A tryptophan on a helix of TsaE, a tRNA threonylcarbamoyladenosine biosynthesis protein from the FCB group of bacteria, marked the site addressed by a 126-residue nanobody. All structures were generated by modelling, and the effects on binding were predicted from them rather than measured.

Target sequence: MTMAVMQFTTSSPDETRAWGRNFASQLKPGDCIALIGELGSGKTCFTQGICEGLRVTDRVNSPTFILVNEYTGDQRDARAIKIYHFDLYRLGGEEELVDLGWDDYLDGDAVCLVEWADRAAGLIPKDAIEIRIDAPEEDVRSFTIYCGERGQ

Starting nanobody: QVQLVESGGGLVQPGGSLRLSCAASGSSFVVMEMGWYRQAPGKQRELVAHIGFIGRKDYADSVKGRFTISRDNAKNTVYLQMNSLKPEDTAVYYCNEKGFDPDSPDPGGPRYYTSWGQGTQVTVSS

Backbone model:
Amino acid sequence: MTMAVMQFTTSSPDETRAWGRNFASQLKPGDCIALIGELGSGKTCFTQGICEGLRVTDRVNSPTFILVNEYTGDQRDARAIKIYHFDLYRLGGEEELVDLGWDDYLDGDAVCLVEWADRAAGLIPKDAIEIRIDAPEEDVRSFTIYCGERGQ
Amino acid sequence: QVQLVESGGGLVQPGGSLRLSCAASGSSFVVMEMGWYRQAPGKQRELVAHIGFIGRKDYADSVKGRFTISRDNAKNTVYLQMNSLKPEDTAVYYCNEKGFDPDSPDPGGPRYYTSWGQGTQVTVSS
């Protein structure tokens, strides 16, 4: 099974947000985006960018303690879209996410943005868009996107 | 300024194949969407194939199974493999790209550009 690999770099938080804003155009209802990277790597910044591109007006902060926030945005064709923003940093085990109703979040037409997705790797859909974020230098972030054969 | 250069058009016999390519030149921009459109004489320009940054593809019904779109993100190049060509595929083919400038600090909203190529003629005739 071959996954597509796309890569880009950013040199500031503003650039990371701009990439997220424009990347949002590639997303469809029902997509799951798995964000993986160390603390301070830019997962939340990129998530904020995506939410801006989806026209979310809420303040977007990582839901580290409550696991999930819900937002409503708009696609470019003005159709409303639901966003579920997860932060799994404090996840105790995959069963906690199951008890939260994880399958119900995935079965809808929402976009799911999952920070620290590697904390629940067994529950992440196989067709999820996986984004790995590295910080090779102080102000530089490297993004690697893994997608299956989706987009056919 | 982004300039798009199409290549690969020409004259082929029915049943033949052509591979179109379109490369961006000029300033560095991130290309989020790439596509091929065509316009036959007396007709409106129509979408042939479209591909997004993460590889999602869409095709006109008239070319499904015969045409394949692909992209090379590192080169900002889009390709159209055209197989089993028919006389009704005769048209000027235009490359289209949409993207953004990653150095544009506009946190209040997305900044997009759209660029069109000059077109390349594809003629399918005996």
């Amino acid at each position: 099974m071959t996954m597509a690999v796309m890569q880009f770099t950013t040199s500031s938080p503003d650039e990371t947000r701009a990439w997220g804003r424009n990347f949002a155009s590639q997303l469809k209802p029902g997509d799951c985006i798995a964000l993986i990277g160390e603390l301070g790597s830019g997962k939340t910044c990129f998530t904020q960018g995506i939410c801006e591109g989806l026209r979310v007006t809420d303040r977007v902060n990582s839901p580290t303690f409550i696991l999930v926030n819900e937002y409503t945005g708009d696609q470019r064709d003005a159709r409303a879209i639901k966003i579920y923003h997860f932060d799994l940093y404090r996840l105790g085990g995959e069963e906690e996410l199951v008890d939260l109703g994880w399958d119900d979040y995935l079965d809808g037409d929402a976009v799911c943005l999952v920070e620290w997705a590697d904390r629940a790797a067994g529950l992440i859909p196989k067709d999820a868009i996986e984004i790995r974020i590295d910080a090779p230098e102080e102000d530089v972030r490297s993004f690697t996107i893994y997608c299956g054969e989706r987009g056919q | 300024q982004v300039q798009l250069v199409e290549s690969g058009g020409g004259l082929v016999q029915p049943g033949g194949s052509l591979r179109l390519s379109c490369a961006a030149s000029g300033s560095s921009f991130v290309v989020m969407e790439m596509g091929w459109y065509r316009q036959a004489p007396g007709k409106q320009r129509e979408l042939v194939a479209h591909i997004g940054f993460i590889g999602r593809k869409d095709y006109a019904d008239s070319v499904k199974g015969r045409f394949t779109i692909s992209r090379d993100n590192a080169k900002n190049t889009v390709y159209l493999q055209m197989n089993s060509l028919k006389p009704e595929d005769t048209a000027v083919y235009y490359c289209n790209e949409k993207g953004f400038d990653p150095d544009s600090p506009d946190p209040g909203g997305p900044r997009y550009y759209t660029s069109w190529g000059q077109g390349t003629q594809v003629t399918v005739s005996s």

Numbering ran sequentially along each chain and followed no antibody scheme. Below, mutated positions always belong to the binder, and the residues they contacted belong to the target. The tryptophan, target W19, initially met V30 of the binder's CDR1, F53 of CDR2 and F100 of CDR3. Each candidate was built on the best design so far, called the incumbent.

## Candidate 1

The mutations were V to M at position 30, M to I at 32, R to Y at 56 and K to S at 57. V30 had rested on W19 and M32 on N22 and Q26, while K57 grazed Q152. R56 had lain against K28 and R150, forming a salt bridge with D31 and a hydrogen bond to the Q26 backbone.

This binder was predicted to underperform the incumbent by a wide margin. It had no reliable pose, but losing the salt bridge plausibly contributed.

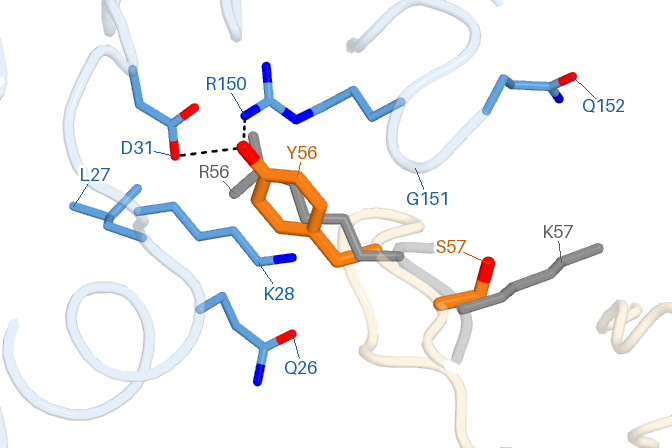
R to Y at position 56 and K to S at 57 (old side chains gray, new orange), near target Q26, D31 and Q152 (blue). Each close-up shows one of several predicted models, with close polar atoms joined by dashes; a bond that most other predictions lack is treated as absent in the text.

## Candidate 2

This candidate combined G to L at position 52, I to T at 54 and K to T at 57. I54 had sat among M6, F23, Q26, I129 and C147, whereas G52 only brushed Q26, and K57 only Q152.

Against the target, the variant was computed to perform far worse than the incumbent. It could not be placed with confidence, leaving the cause unresolved.

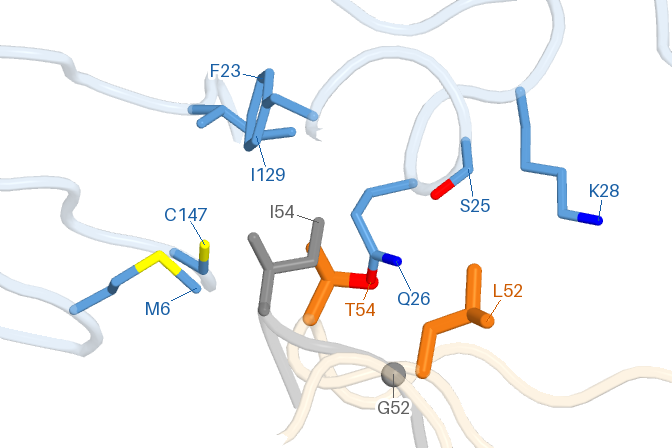
I to T at position 54 and G to L at 52, near target F23, Q26 and C147.

## Candidate 3

The changes were V to A at position 30, R to W at 56, F to Y at 100 and Y to K at 112. V30 had contacted W19, R56 had paired with D31, F100 had covered A18, W19 and N22, and Y112 had hydrogen-bonded to R76.

The mutant was expected to bind far less avidly than the incumbent. No dependable complex emerged. Removing the positive charge beside target D31 and adding one near target R76 may both have hurt.

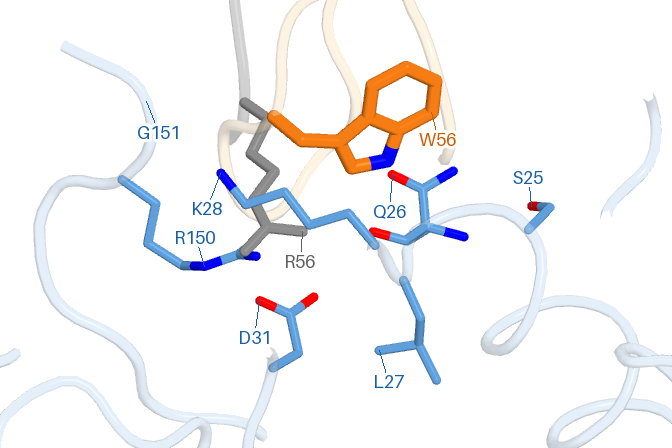
R to W at position 56, near target K28, D31 and R150.

## Candidate 4

R to K at position 56 accompanied K to H at 57, P to G at 107 and Y to F at 112. R56 had engaged Q26 and D31, K57 had skimmed Q152, and Y112 had met R76. P107 had no regular partner.

The variant was predicted to be a much weaker binder than the incumbent, and its placement was uncertain. Lysine kept the charge at position 56 but perhaps could not reproduce arginine's hydrogen-bonding geometry.

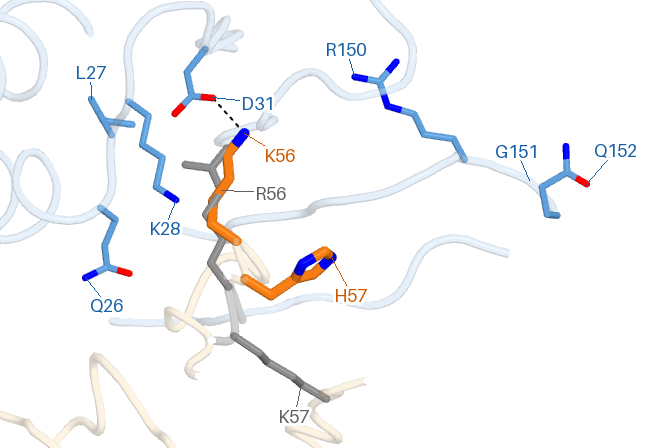
R to K at position 56 and K to H at 57, near target Q26, D31 and Q152.

## Candidate 5

The mutations were F to N at position 53, R to K at 56 and Y to W at 112. F53 had nestled against M6, W19, F23 and Q26, while R56 paired with D31 and Y112 with R76.

If these changes were made, the binder was expected to bind far worse than the incumbent. No pose was trustworthy, though a small, polar asparagine seemed ill suited to the largely nonpolar patch.

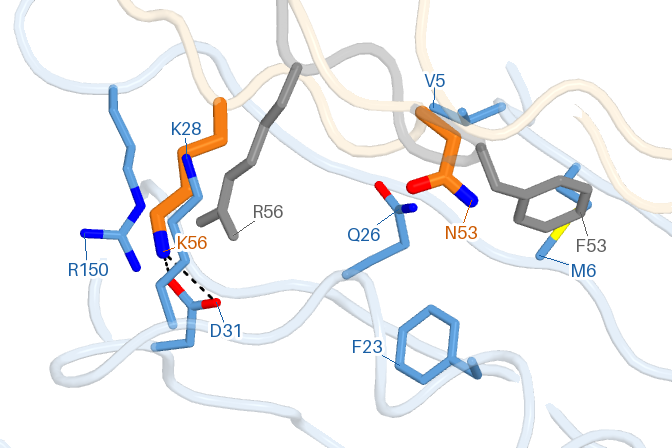
R to K at position 56 and F to N at 53, near target M6, F23 and D31.

## Candidate 6

This candidate carried I to T at position 54, F to Y at 100 and Y to F at 112. I54 had touched M6, F23, Q26, I129 and C147, F100 had lain on A18, W19 and N22, and Y112 had bonded to R76.

With these mutations introduced, predicted affinity rose, and the candidate became the incumbent. The binder shifted, so that F112 took over A18, W19 and N22, while Y100 stayed on W19 and hydrogen-bonded to E15. T54 retained only I129 and C147. Binder E33 gained a hydrogen bond to Q26, while F53 lost its backbone bond there and left W19. Seating both aromatic rings on the helix probably helped, although no mutation was tested alone.

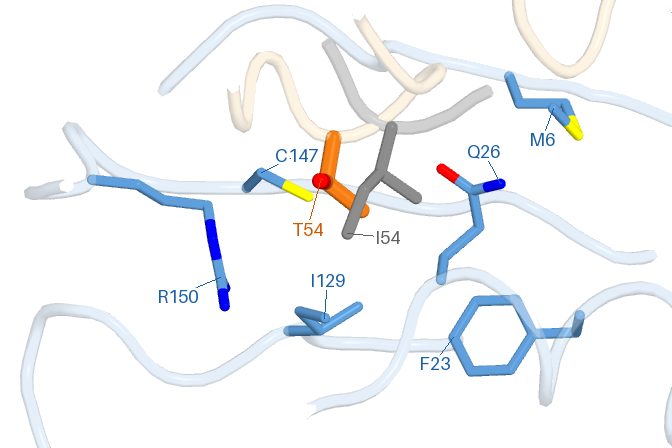
I to T at position 54, near target F23, I129 and C147.

## Candidate 7

The changes were K to T at position 57, Y to F at 100 and P to A at 107. Y100 had engaged E15 and W19, K57 had only glanced off Q152, and P107 had no lasting contact.

This binder was predicted to fall far short of the incumbent. Its pose was unresolved, but removing the tyrosine hydroxyl presumably cost the bond to target E15.

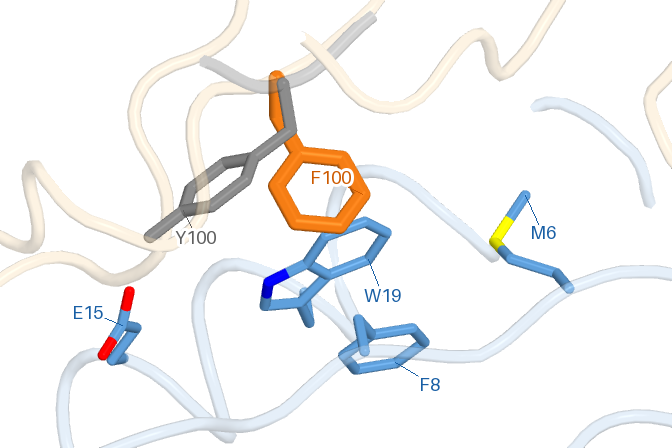
Y to F at position 100, overlaid on the incumbent's pose, near target E15 and W19.

## Candidate 8

E to H at position 33 came with T to S at 54, K to R at 57 and D to A at 58. E33 had hydrogen-bonded to Q26, T54 had touched I129 and C147, K57 had grazed Q152, and D58 had formed a salt bridge with K28.

Against the target, the variant's modelled performance was far below the incumbent's. No convincing complex formed. Losing acidic side chains, particularly the partner of target K28, was one possible cause.

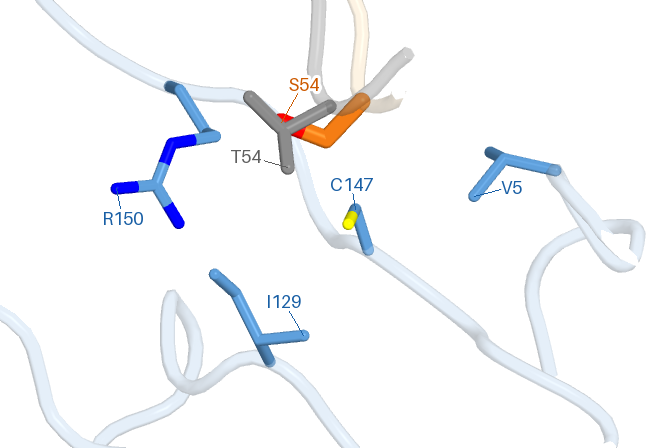
T to S at position 54, overlaid on the incumbent's pose, near target I129 and C147.

## Candidate 9

The mutations were E to S at position 33, F to Y at 53 and Y to K at 100. E33 had bonded to Q26, F53 had lodged among V5, M6, F23, Q26 and I145, and Y100 had spanned E15 and W19.

The mutant was expected to bind much less avidly than the incumbent and could not be reliably positioned. A hydroxyl in the nonpolar patch and the loss of a ring against target W19 were both plausible penalties.

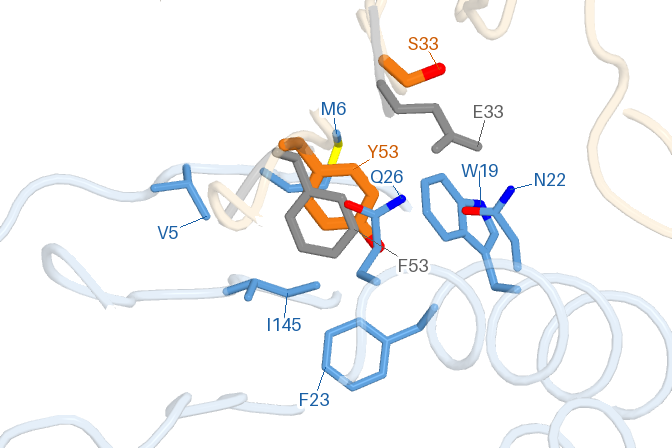
F to Y at position 53 and E to S at 33, near target M6, F23 and Q26.

## Candidate 10

This candidate combined M to L at position 32, G to P at 109 and P to D at 110. M32 had contacted W19 and N22, P110 had touched A18, and G109 had no consistent partner.

The variant was predicted to be a stronger binder than the incumbent and replaced it. L32 lay against M6 and W19, and P109 against D14, E15 and A18. D110 made no persistent contact, and binder E33 lost its bond to Q26. A better nonpolar fit around the helix, perhaps with a stiffer loop at position 109, may have outweighed those losses.

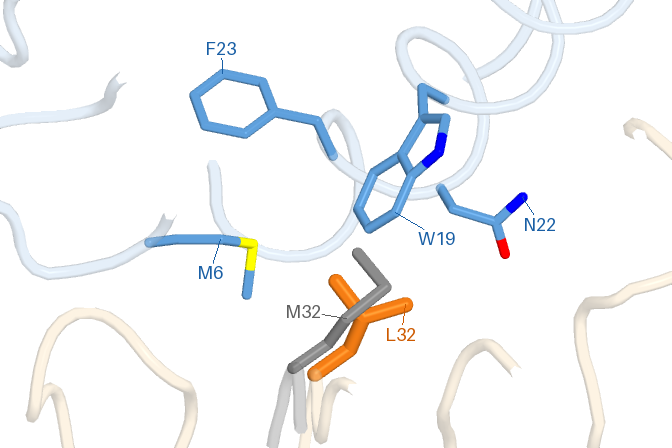
M to L at position 32, near target M6, W19 and N22.

## Candidate 11

The changes were F to L at position 53, D to N at 58, Y to F at 100 and P to V at 107. F53 had occupied the patch around F23 and I145, D58 had paired with K28, and Y100 had bonded to E15. P107 lacked a stable contact.

If so mutated, the binder was expected to bind far worse than the incumbent. L53 gained a backbone bond to Q26 but missed I145, N58 let go of K28, and F100 kept only W19. Binder P109 also left D14 and E15. These combined losses probably explained the decline.

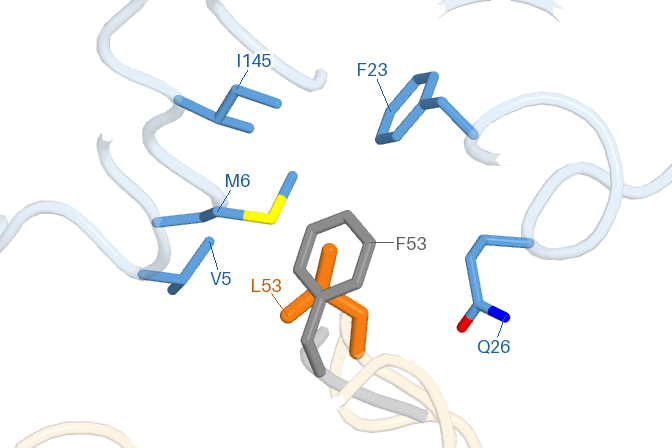
F to L at position 53, near target F23, Q26 and I145.

## Candidate 12

F to L at position 53 and Y to F at 100 were next joined by P to V at 105. F53 had reached I145 and Y100 had reached E15, while P105 had no regular partner.

With these mutations introduced, computed affinity fell far below the incumbent's. Both contacts again disappeared, V105 stayed unengaged, and binder E33 gained hydrogen bonds to S25 and Q26. Because binder D58 was unchanged this time, suspicion fell on the shared mutations at 53 and 100.

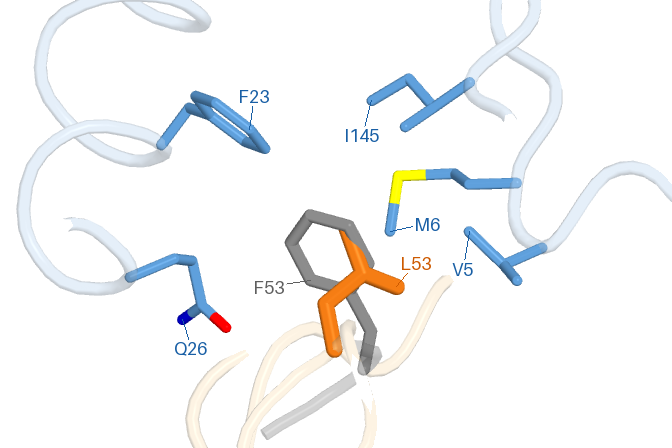
F to L at position 53, near target V5, M6 and I145.

## Candidate 13

CDR1 received V to L at position 30, V to R at 31 and L to P at 32. V30 and L32 had both rested on M6 and W19, and V31 had just reached M6.

This binder was predicted to underperform the incumbent. In a shifted pose, L30 met V5, and R31 formed a salt bridge with E149 and a hydrogen bond to the C147 backbone. P32 disengaged, and binder F29 moved onto M6 and W19. The new polar contacts apparently did not repay the disturbed packing.

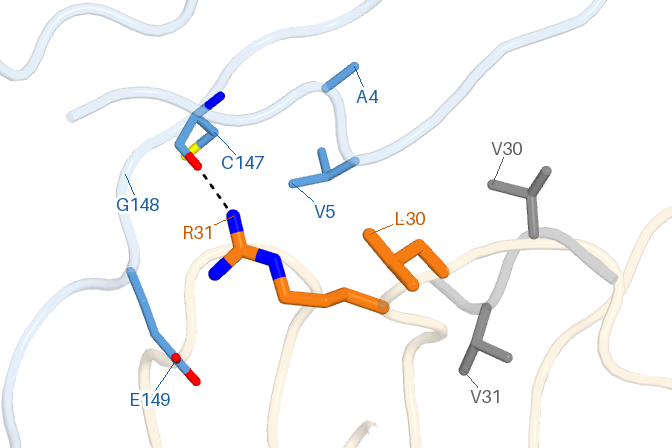
V to R at position 31 and V to L at 30, with the incumbent overlaid on the new pose, near target V5, C147 and E149.

## Candidate 14

The mutations were G to M at position 52, F to S at 53, Y to F at 100 and F to Y at 112. G52 had brushed Q26, F53 had filled the F23 patch, Y100 had bonded to E15, and F112 had covered A18, W19 and N22.

Against the target, the variant was predicted to perform far worse than the incumbent. It yielded no credible pose. Losing the ring at 53 and the hydroxyl at 100 likely contributed.

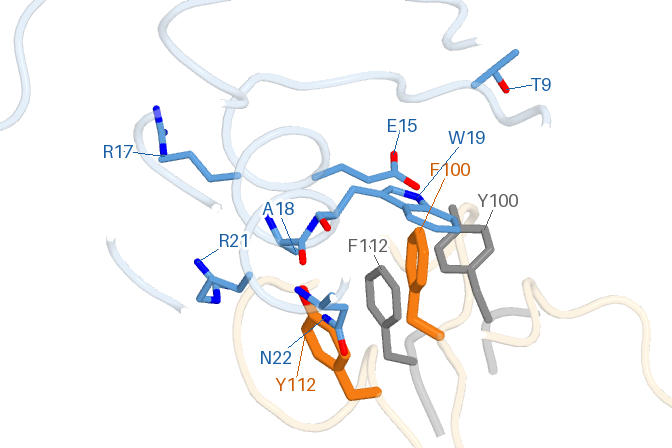
F to Y at position 112 and Y to F at 100, overlaid on the incumbent's pose, near target E15, W19 and N22.

## Candidate 15

This candidate carried L to V at position 32, P to A at 109 and F to L at 112. L32 had contacted M6 and W19, while P109 and F112 had lined the target helix between D14 and N22.

The mutant was expected to bind far less avidly than the incumbent, and its orientation remained undetermined. Every replacement was smaller, which may have left the helix poorly covered.

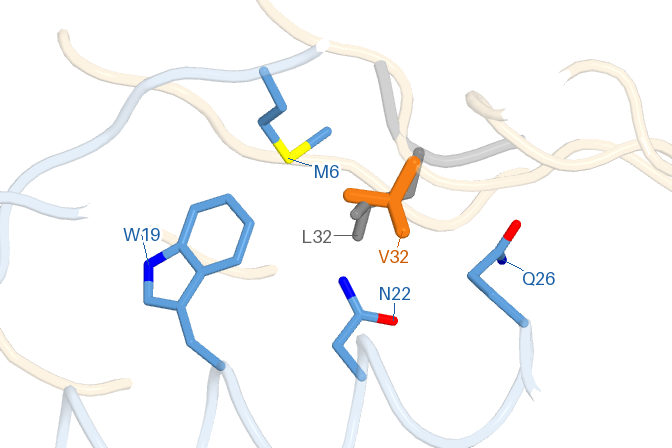
L to V at position 32, near target M6 and W19.

## Candidate 16

The changes were G to Y at position 55, P to A at 109, R to P at 111 and F to L at 112. G55 had no fixed partner, R111 had formed a salt bridge with E15, and P109 and F112 had lain along the helix.

The variant was modelled as a much weaker binder than the incumbent. The pose moved, and Y55 met V5, C147 and G151, but all the mutated CDR3 residues disengaged and binder L32 left M6 and W19. The added CDR2 packing seemed a poor exchange for the hold on the helix.

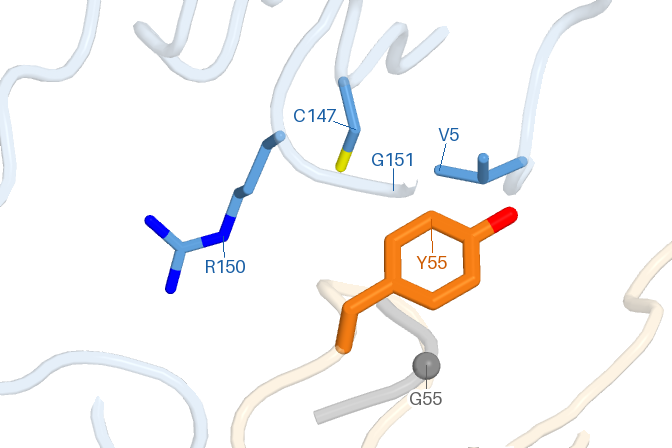
G to Y at position 55, near target V5, C147 and G151.

## Candidate 17

G to L at position 52 accompanied F to W at 53, T to V at 54 and P to V at 105. G52 had skimmed Q26, F53 had contacted V5, M6, F23, Q26 and I145, and T54 by now touched only C147. P105 had no lasting contact.

If these changes were made, the binder was expected to bind better than the incumbent, and they were carried forward. W53 spread across A4, V5, M6, F23, I145 and C147. L52 leaned on Q26, and V54 on Q26, C147 and R150, with a backbone-to-backbone hydrogen bond to R150. Binder L32, W53 and V54 gained backbone hydrogen bonds to Q26. V105 remained unengaged, and binder P109 left D14 and E15. Fuller nonpolar packing and the backbone bonds probably acted together.

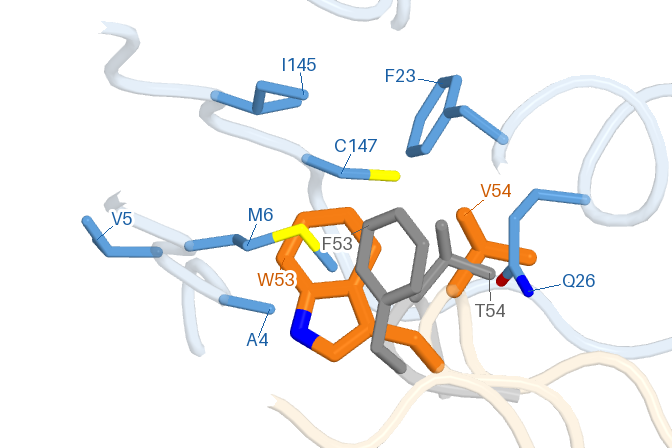
F to W at position 53 and T to V at 54, near target M6, F23, Q26 and C147.

## Candidate 18

The mutations were Y to E at position 100, G to P at 108 and R to G at 111. Y100 had engaged W19 and E15, G108 had grazed E15, and R111 had formed a salt bridge with it.

With these mutations introduced, predicted affinity fell steeply from the incumbent's. No reliable pose was found. Target E15 had lost its bonding partners and was probably repelled by the new glutamate.

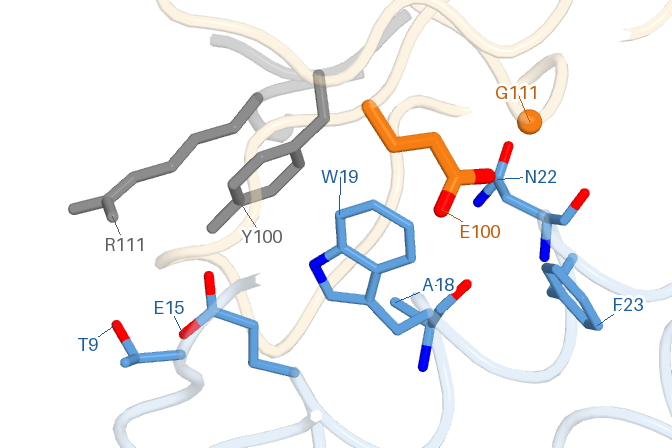
Y to E at position 100 and R to G at 111, overlaid on the incumbent's pose, near target E15 and W19.

## Final design

Candidate 17 was the best overall and was predicted to bind far better than the starting nanobody. It accumulated the mutations of candidates 6, 10 and 17, ending with L32, L52, W53, V54, Y100, V105, P109, D110 and F112.

Final sequence: QVQLVESGGGLVQPGGSLRLSCAASGSSFVVLEMGWYRQAPGKQRELVAHILWVGRKDYADSVKGRFTISRDNAKNTVYLQMNSLKPEDTAVYYCNEKGYDPDSVDPGPDRFYTSWGQGTQVTVSS

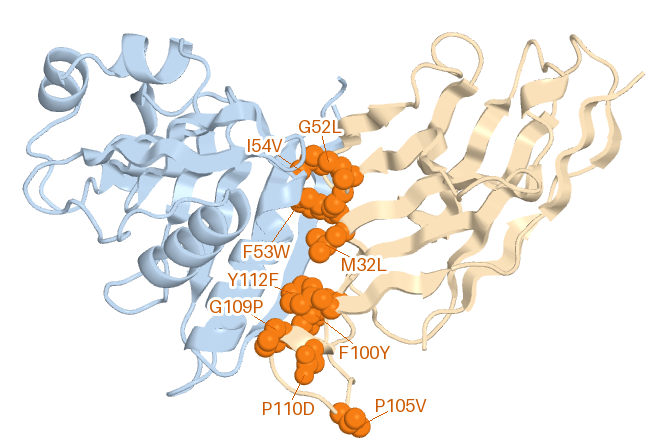
The final complex, with the target pale blue, the binder pale orange and side chains differing from the start as orange spheres.

The predictions favored a large, nonpolar aromatic at binder position 53, covering the patch around target M6, F23 and I145. They also favored aliphatic neighbours at 52 and 54, with the backbone placed to bond to target Q26. Target W19 was best enclosed by binder V30, L32, Y100 and F112. At the edges, the favored partners were binder Y100 and R111 for target E15, and binder R56 for target D31. Binder positions 105 and 110 had no evident contact role in the final design.

Because mutations always came in groups, these preferences remained inferences. The predictions disfavored candidates with smaller or more polar residues at binder position 53, any replacement tried for R56, valine or proline at 32, leucine at 112, or the removal of target E15's partners. New contacts at the rim did not appear to compensate for a loosened grip around target W19.